Scientist: The target is a Streptosporangium transcriptional regulator with an XRE-family HTH domain.

Its sequence is: MTHLMKRLDEHRRSQGITLVVVAGQLGTYKSTLSKWSSGSDSPLFHRAVAYASAVNARIVLPHQGRVLAEGLDIVDALPDLRRFVGAPYRRMAARVGLHYKTLETFEARTGPRYLSTVEMYAAGLGLSLGMLPAVELAVAP

The starting nanobody, numbered sequentially rather than by an antibody scheme, is: QVQLVESGGGLVQAEGSLRLSCLVSGDDISLTTVGWYRQAPGKQREFVARIYYLGFISYADSVRGRFTISKDNSKKTLYLQMGSLQPEDTAVYYCRLLSYSGYWGQGTQVTVSS

Structure prediction before any mutation:
Amino acid sequence: MTHLMKRLDEHRRSQGITLVVVAGQLGTYKSTLSKWSSGSDSPLFHRAVAYASAVNARIVLPHQGRVLAEGLDIVDALPDLRRFVGAPYRRMAARVGLHYKTLETFEARTGPRYLSTVEMYAAGLGLSLGMLPAVELAVAP
Amino acid sequence: QVQLVESGGGLVQAEGSLRLSCLVSGDDISLTTVGWYRQAPGKQREFVARIYYLGFISYADSVRGRFTISKDNSKKTLYLQMGSLQPEDTAVYYCRLLSYSGYWGQGTQVTVSS
Repeated sequence: MTHLMKRLDEHRRSQGITLVVVAGQLGTYKSTLSKWSSGSDSPLFHRAVAYASAVNARIVLPHQGRVLAEGLDIVDALPDLRRFVGAPYRRMAARVGLHYKTLETFEARTGPRYLSTVEMYAAGLGLSLGMLPAVELAVAP
Repeated sequence: QVQLVESGGGLVQAEGSLRLSCLVSGDDISLTTVGWYRQAPGKQREFVARIYYLGFISYADSVRGRFTISKDNSKKTLYLQMGSLQPEDTAVYYCRLLSYSGYWGQGTQVTVSS
């Protein structure tokens, strides 16, 4: 959970990008970003994705050595995978200490998702979010 | 280097059909999650259809039952068969490789007249 934002912070440092630059791009404060990296606060998932983009990285959902989905697509990919493998909500929720209604609400898309909730849903399926460097977009001639 | 070339767009009347193609070079579509997205003027790009590398398929609710995604691994081509087209389907359609890199094509314009 907190490890992803810490890894993004370490990647930011390796890229020579300051917190001031990231805060400016996200419309927030350096102190907010520091809380995400230290684990004292969990960002909304779309803000974590925006952070990754600002530091030339991608948040990914690895599965069996490949990337199943990345960025905001992860929110839909997790329920798609659950339905594909036939995993029941109650067993997933029990594995990660959530009430099964939290997982149902996640799938109903009734509001913004915290990164921590996305991570817990993934953990219910035995998965963890990861980080990869950004890649250049393909452009047709 | 990976390249994506969309084709098959055009002008079509409402209730018409189009088949979009996306030729992929420099990567293996059998090993990656692939999909179609679209962007109407002044709107954010939105998901249309996806084939996960595990073989399962997902559609956006707005296109379910009308659009069919498929791929031909030997031809390195992703397809989107679009039926019962409505003016709301007007957009630039993009193919995308998702599994280990976020590659996008240039897009192909689909315009549905009433």

Colleague: All structures and binding effects here are computed, and only experiments could confirm them.

Scientist: Is the nanobody mutant Y52→F/Y53→L/S99→G a stronger binder?

Colleague: No, it's predicted to be much weaker, with no reliable placement on the target. Originally, CDR2's Y52 and Y53 hydrogen-bond to target D80 and H63, respectively, and CDR3's S99 to the backbone of target V67. Losing those hydroxyls may explain the drop. The starting design stays.

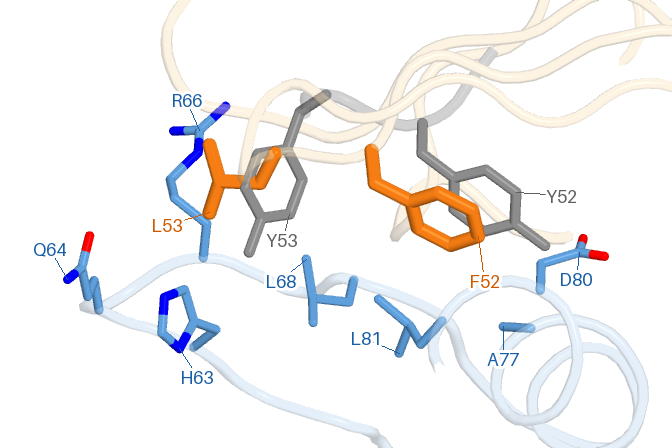
Binder edits Y52→F/Y53→L near target H63, L68 and D80, with old side chains gray, new ones orange and target residues blue. Only one of the repeated predictions is pictured each time, with dashes for its possible hydrogen bonds; some don't hold up in repeat predictions, and the text doesn't count them.

Scientist: True or false: compared with the running best, R50→K/Y52→R/R96→A changes binding very little.

Colleague: False; predicted binding deteriorates sharply, and no convincing complex emerges. Binder R50 in CDR2 and R96 in CDR3 normally form salt bridges with target D73, and R96 also pairs with E70. Disturbing those pairs while removing the Y52 ring could undermine both charge matching and packing.

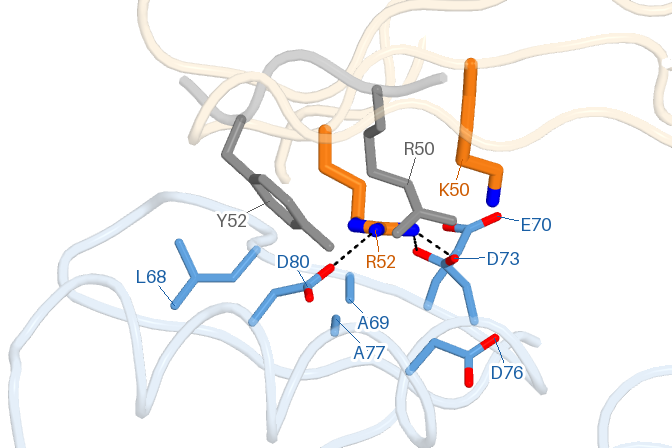
Binder edits R50→K/Y52→R near target D73 and D80.

Scientist: Is the binder worse after L98→I/Y100→R?

Colleague: No, it's predicted to bind better, and this becomes the running best. In CDR3, L98 rests against target D73, whereas I98 meets A69, perhaps a better partner for a nonpolar side chain. Binder position 100 only grazes target R58 before and after. Neither edit can take the credit alone.

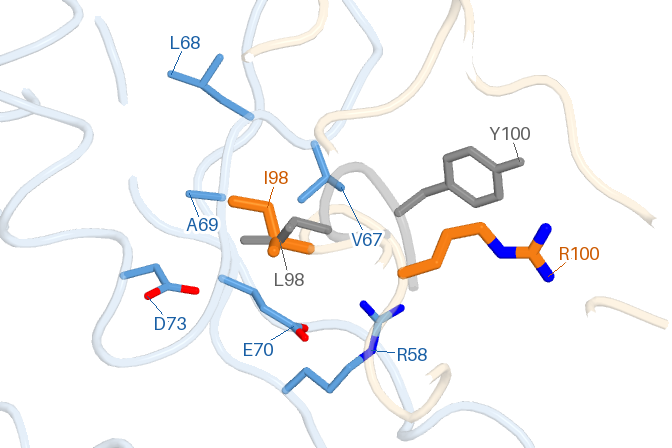
Binder edits L98→I/Y100→R near target R58, A69 and D73.

Scientist: Building on that, is R50→S/Y52→F/I98→R stronger?

Colleague: No, it's modelled as far weaker, with no trustworthy arrangement. Serine cannot keep R50's salt bridge to target D73, phenylalanine cannot hydrogen-bond to target D80, and arginine puts a charge where I98 meets target A69. Any of these might contribute.

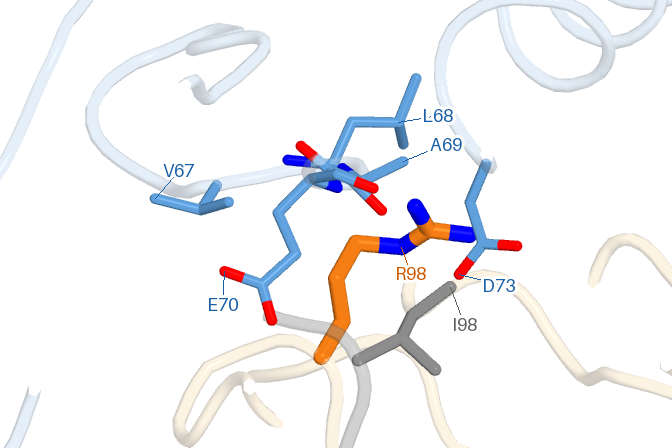
Binder edit I98→R, overlaid on the earlier design's pose, near target A69 and E70.

Scientist: True or false: Y53→L/S99→G/R100→Y makes little difference.

Colleague: False; computed binding deteriorates. Binder L53 still touches target R66 but loses the hydrogen bonds to H63 and the packing against V67 and L68. Binder G99 gains a backbone hydrogen bond to target E70, and Y100 reaches target V135, apparently without making up the difference.

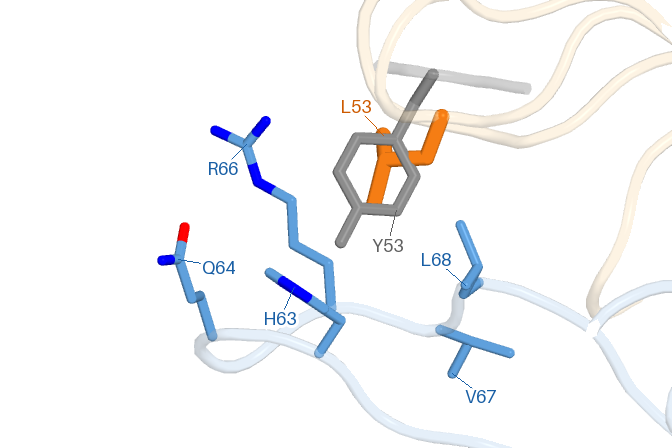
Binder edit Y53→L near target H63, R66, V67 and L68.

Scientist: Does L31→W/R50→T/Y52→R leave it worse than the running best?

Colleague: Yes, it's expected to bind far worse. CDR1's L31 only brushes target R66, but binder R50 pairs with target D73, and Y52 lies against target L68, A77 and D80. Those seem the likelier losses, though the mutant's own contacts are too uncertain to read.

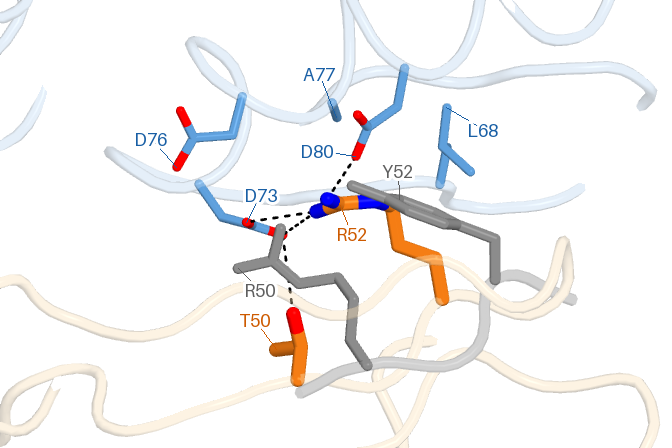
Binder edits R50→T/Y52→R near target L68, D73 and D80.

Scientist: Is L31→D/F56→L/R96→M a stronger binder?

Colleague: No, the prediction is much weaker binding. Binder D31 gains a salt bridge to target R66, and framework Q3 touches target V139. However, CDR2's smaller L56 keeps target D80 and F84 but loses L81, while neutral M96 gives up the bridge to target E70 and finds no lasting partner. The losses presumably outweigh the gains.

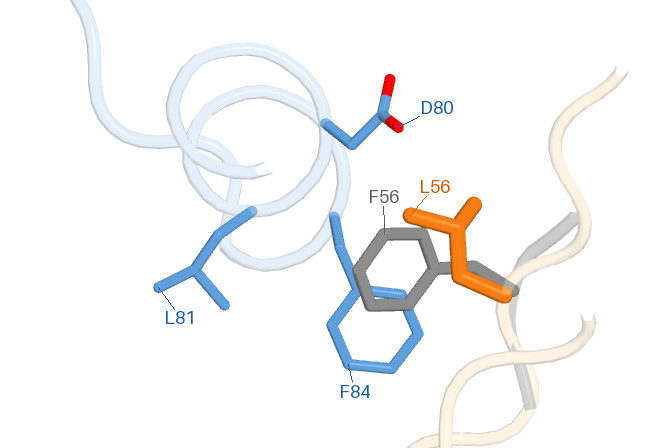
Binder edit F56→L near target D80, L81 and F84.

Scientist: True or false: Y52→S/L54→K hardly alters binding.

Colleague: False; modelled binding falls steeply, and the binder's position becomes uncertain. Serine has a hydroxyl but lacks tyrosine's reach toward target D80 and its ring against L68 and A77. Lysine adds a charge where CDR2's L54 nestles against target H63 and F84, plausibly another poor fit.

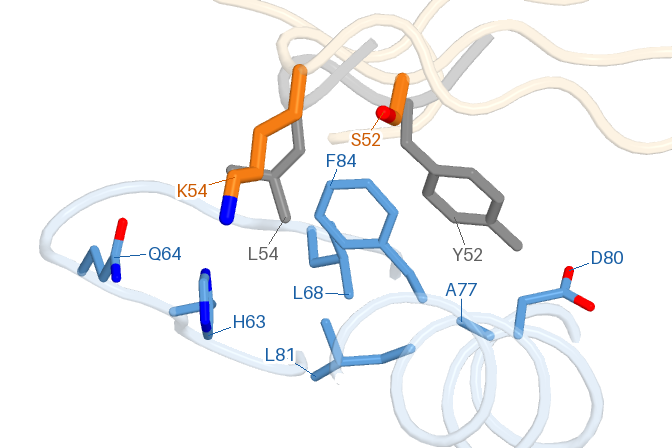
Binder edits Y52→S/L54→K, overlaid on the earlier design's pose, near target H63, D80 and F84.

Scientist: Is the binder worse after Y53→L/R100→Y?

Colleague: Yes, it's predicted to bind far worse, without a dependable placement. Leucine cannot reproduce Y53's hydrogen bonds to target H63, while binder R100 has only a glancing contact with target R58 to lose. The same edits with S99→G fare less badly, so glycine seems to soften the damage here, perhaps through its backbone bond to target E70.

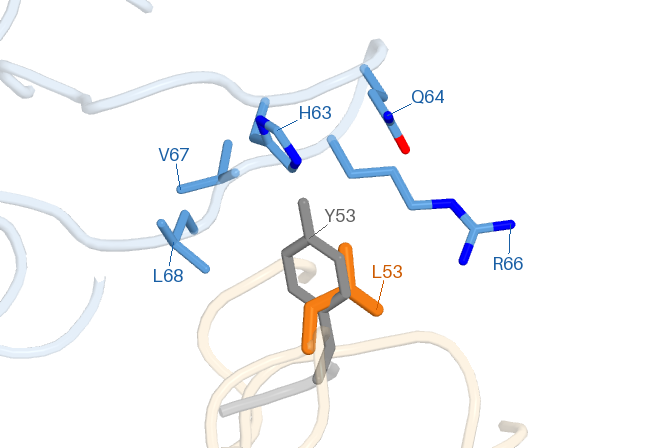
Binder edit Y53→L beside target H63 and R66 through L68.

Scientist: Is the Y53→S/R100→E mutant stronger?

Colleague: No, it's computed to be weaker. Small S53 only skims target R66, V67 and L68 and no longer bonds to H63. Binder E100 makes a backbone hydrogen bond to target R58 and framework Q106 meets target A140, but I98 loses target A69. Reduced packing may be the cost.

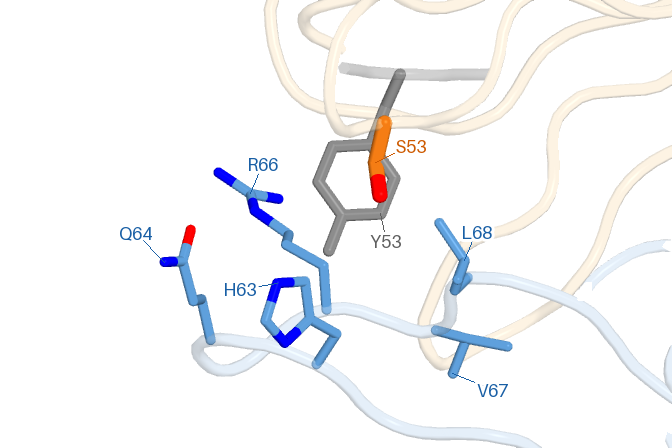
Binder edit Y53→S near target R66, V67 and L68.

Scientist: True or false: Y53→R/S58→K changes binding very little.

Colleague: False; predicted binding declines. Binder R53 preserves the hydrogen bonds to target H63 but loses V67 and L68 and brings positive charge close to R66. In CDR2, K58 replaces serine's hydrogen bond to target D80 with a salt bridge and also touches D76. Repulsion and lost packing may override that pairing.

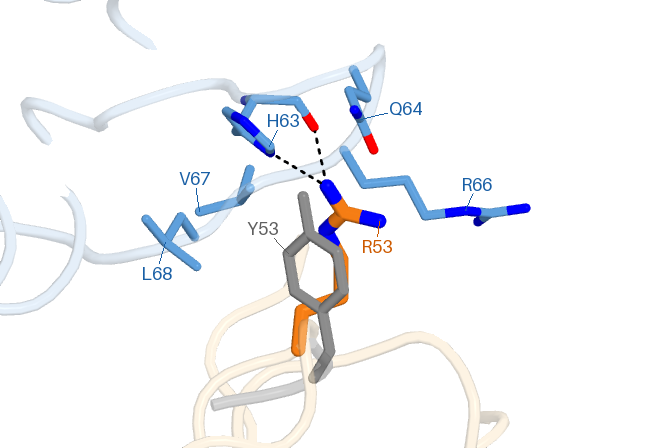
Binder edit Y53→R near target H63 and R66.

Scientist: Is it worse than the running best after Y52→D/L54→P/I98→T?

Colleague: Yes, expected binding is far worse, with no clear bound arrangement. Aspartate would bring negative charge near target D80, proline could distort the loop facing target H63 and F84, and threonine offers target A69 less nonpolar surface. Their effects can't be separated.

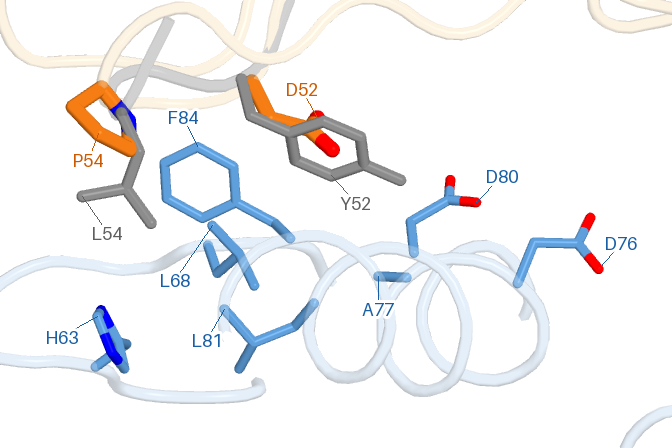
Binder edits Y52→D/L54→P, overlaid on the earlier design's pose, near target H63, D80 and F84.

Scientist: Is T32→I/Y53→F/S101→P a stronger binder?

Colleague: Yes, it's predicted to be stronger and becomes the running best. Binder F53 keeps a ring against target R66, V67 and L68, giving up the hydrogen bonds to H63. CDR3's P101 still touches target R58 but loses serine's bond to E70. CDR1 position 32 has no stable target contact either way.

Elsewhere, binder R50 switches from target D73 to salt bridges with D76 and D80, L31 settles against target R66, and L54 leaves target F84. The contacts don't single out a cause, but suggest that position 53 needs its ring more than its hydroxyl.

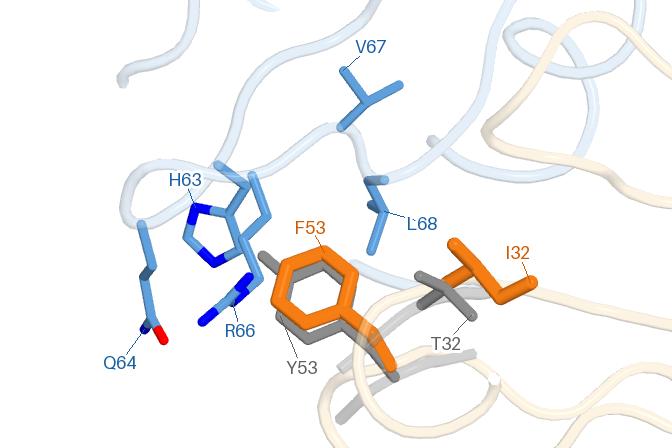
Binder edits T32→I/Y53→F, shown with target H63, R66, V67 and L68.

Scientist: True or false: against this running best, Y52→F/R100→Y makes little difference.

Colleague: False; computed binding deteriorates greatly, and the complex is no longer well defined. Binder R100 only brushes target R58 and E70, whereas Y52 hydrogen-bonds to target D80. That makes the missing hydroxyl a suspect, although R100→Y also appears in other weakened mutants.

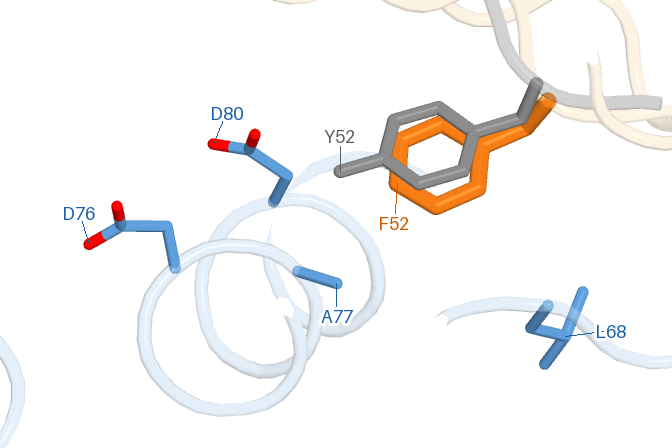
Binder edit Y52→F near target L68, A77 and D80.

Scientist: Is the binder worse after L31→D/I57→T?

Colleague: No, it's modelled to bind better, and both edits carry forward. Binder D31 keeps the contact with target R66 and adds a salt bridge. CDR2 position 57 has no persistent target contact before or after. Charge pairing is the likelier explanation, though it isn't isolated.

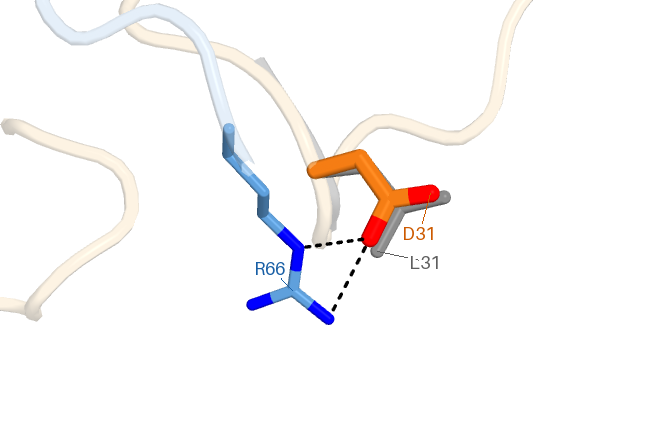
Binder edit L31→D beside target R66.

Scientist: Is the S30→E/R50→Y mutant stronger?

Colleague: No, it's predicted to be much weaker. Binder Y50 hydrogen-bonds to target D73 but forfeits the salt bridges to D76 and D80, while CDR1's E30 scarcely reaches target R66. Binder L54 regains target F84 and CDR3's Y103 meets target L137, but I98 loses target A69. Removing positive charge from beside the acidic helix probably hurts.

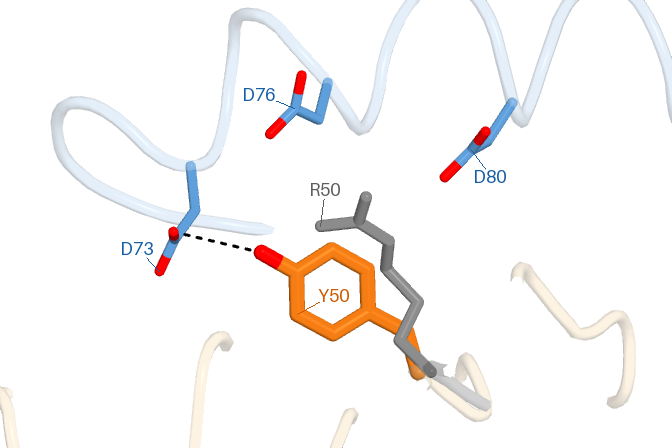
Binder edit R50→Y near target D73, D76 and D80.

Scientist: Which design is best overall?

Colleague: The one carrying L31→D/T32→I/Y53→F/I57→T/L98→I/Y100→R/S101→P. It's predicted to bind far better than the start, with a confidently modelled interface.

Its sequence is: QVQLVESGGGLVQAEGSLRLSCLVSGDDISDITVGWYRQAPGKQREFVARIYFLGFTSYADSVRGRFTISKDNSKKTLYLQMGSLQPEDTAVYYCRLISRPGYWGQGTQVTVSS

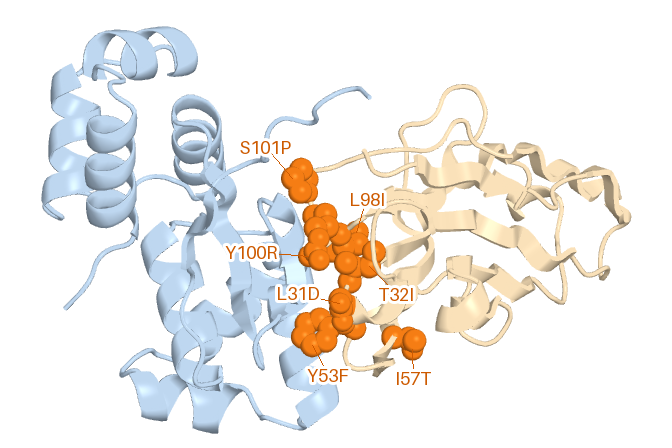
The whole final complex, with the target pale blue, the binder pale orange and side chains that differ from the start as orange spheres.

Scientist: What does this target want from a binder?

Colleague: Along the target's acidic helix, the predictions favor positive charges and hydrogen-bond donors: binder R50 for target D76 and D80, R96 for target D73, and Y52 and S58 for target D80. They also favor aromatic packing, with binder Y52 against target L68 and A77, F56 against target L81 and F84, and F53 across the target's R66 to L68 strand.

Along that strand, they favor an acidic binder residue at 31 facing target R66 and nonpolar I98 against target A69. Hydrogen bonds from binder T33 and the I98 backbone reach the target's backbone at L68 and E70, respectively.

They argue against replacing binder R50, Y52 or R96, shrinking F56, or putting a nonaromatic residue at 53. Because the edits come in groups, these preferences remain inferences. A new salt bridge also doesn't guarantee better predicted binding when packing or charge pairing is lost elsewhere.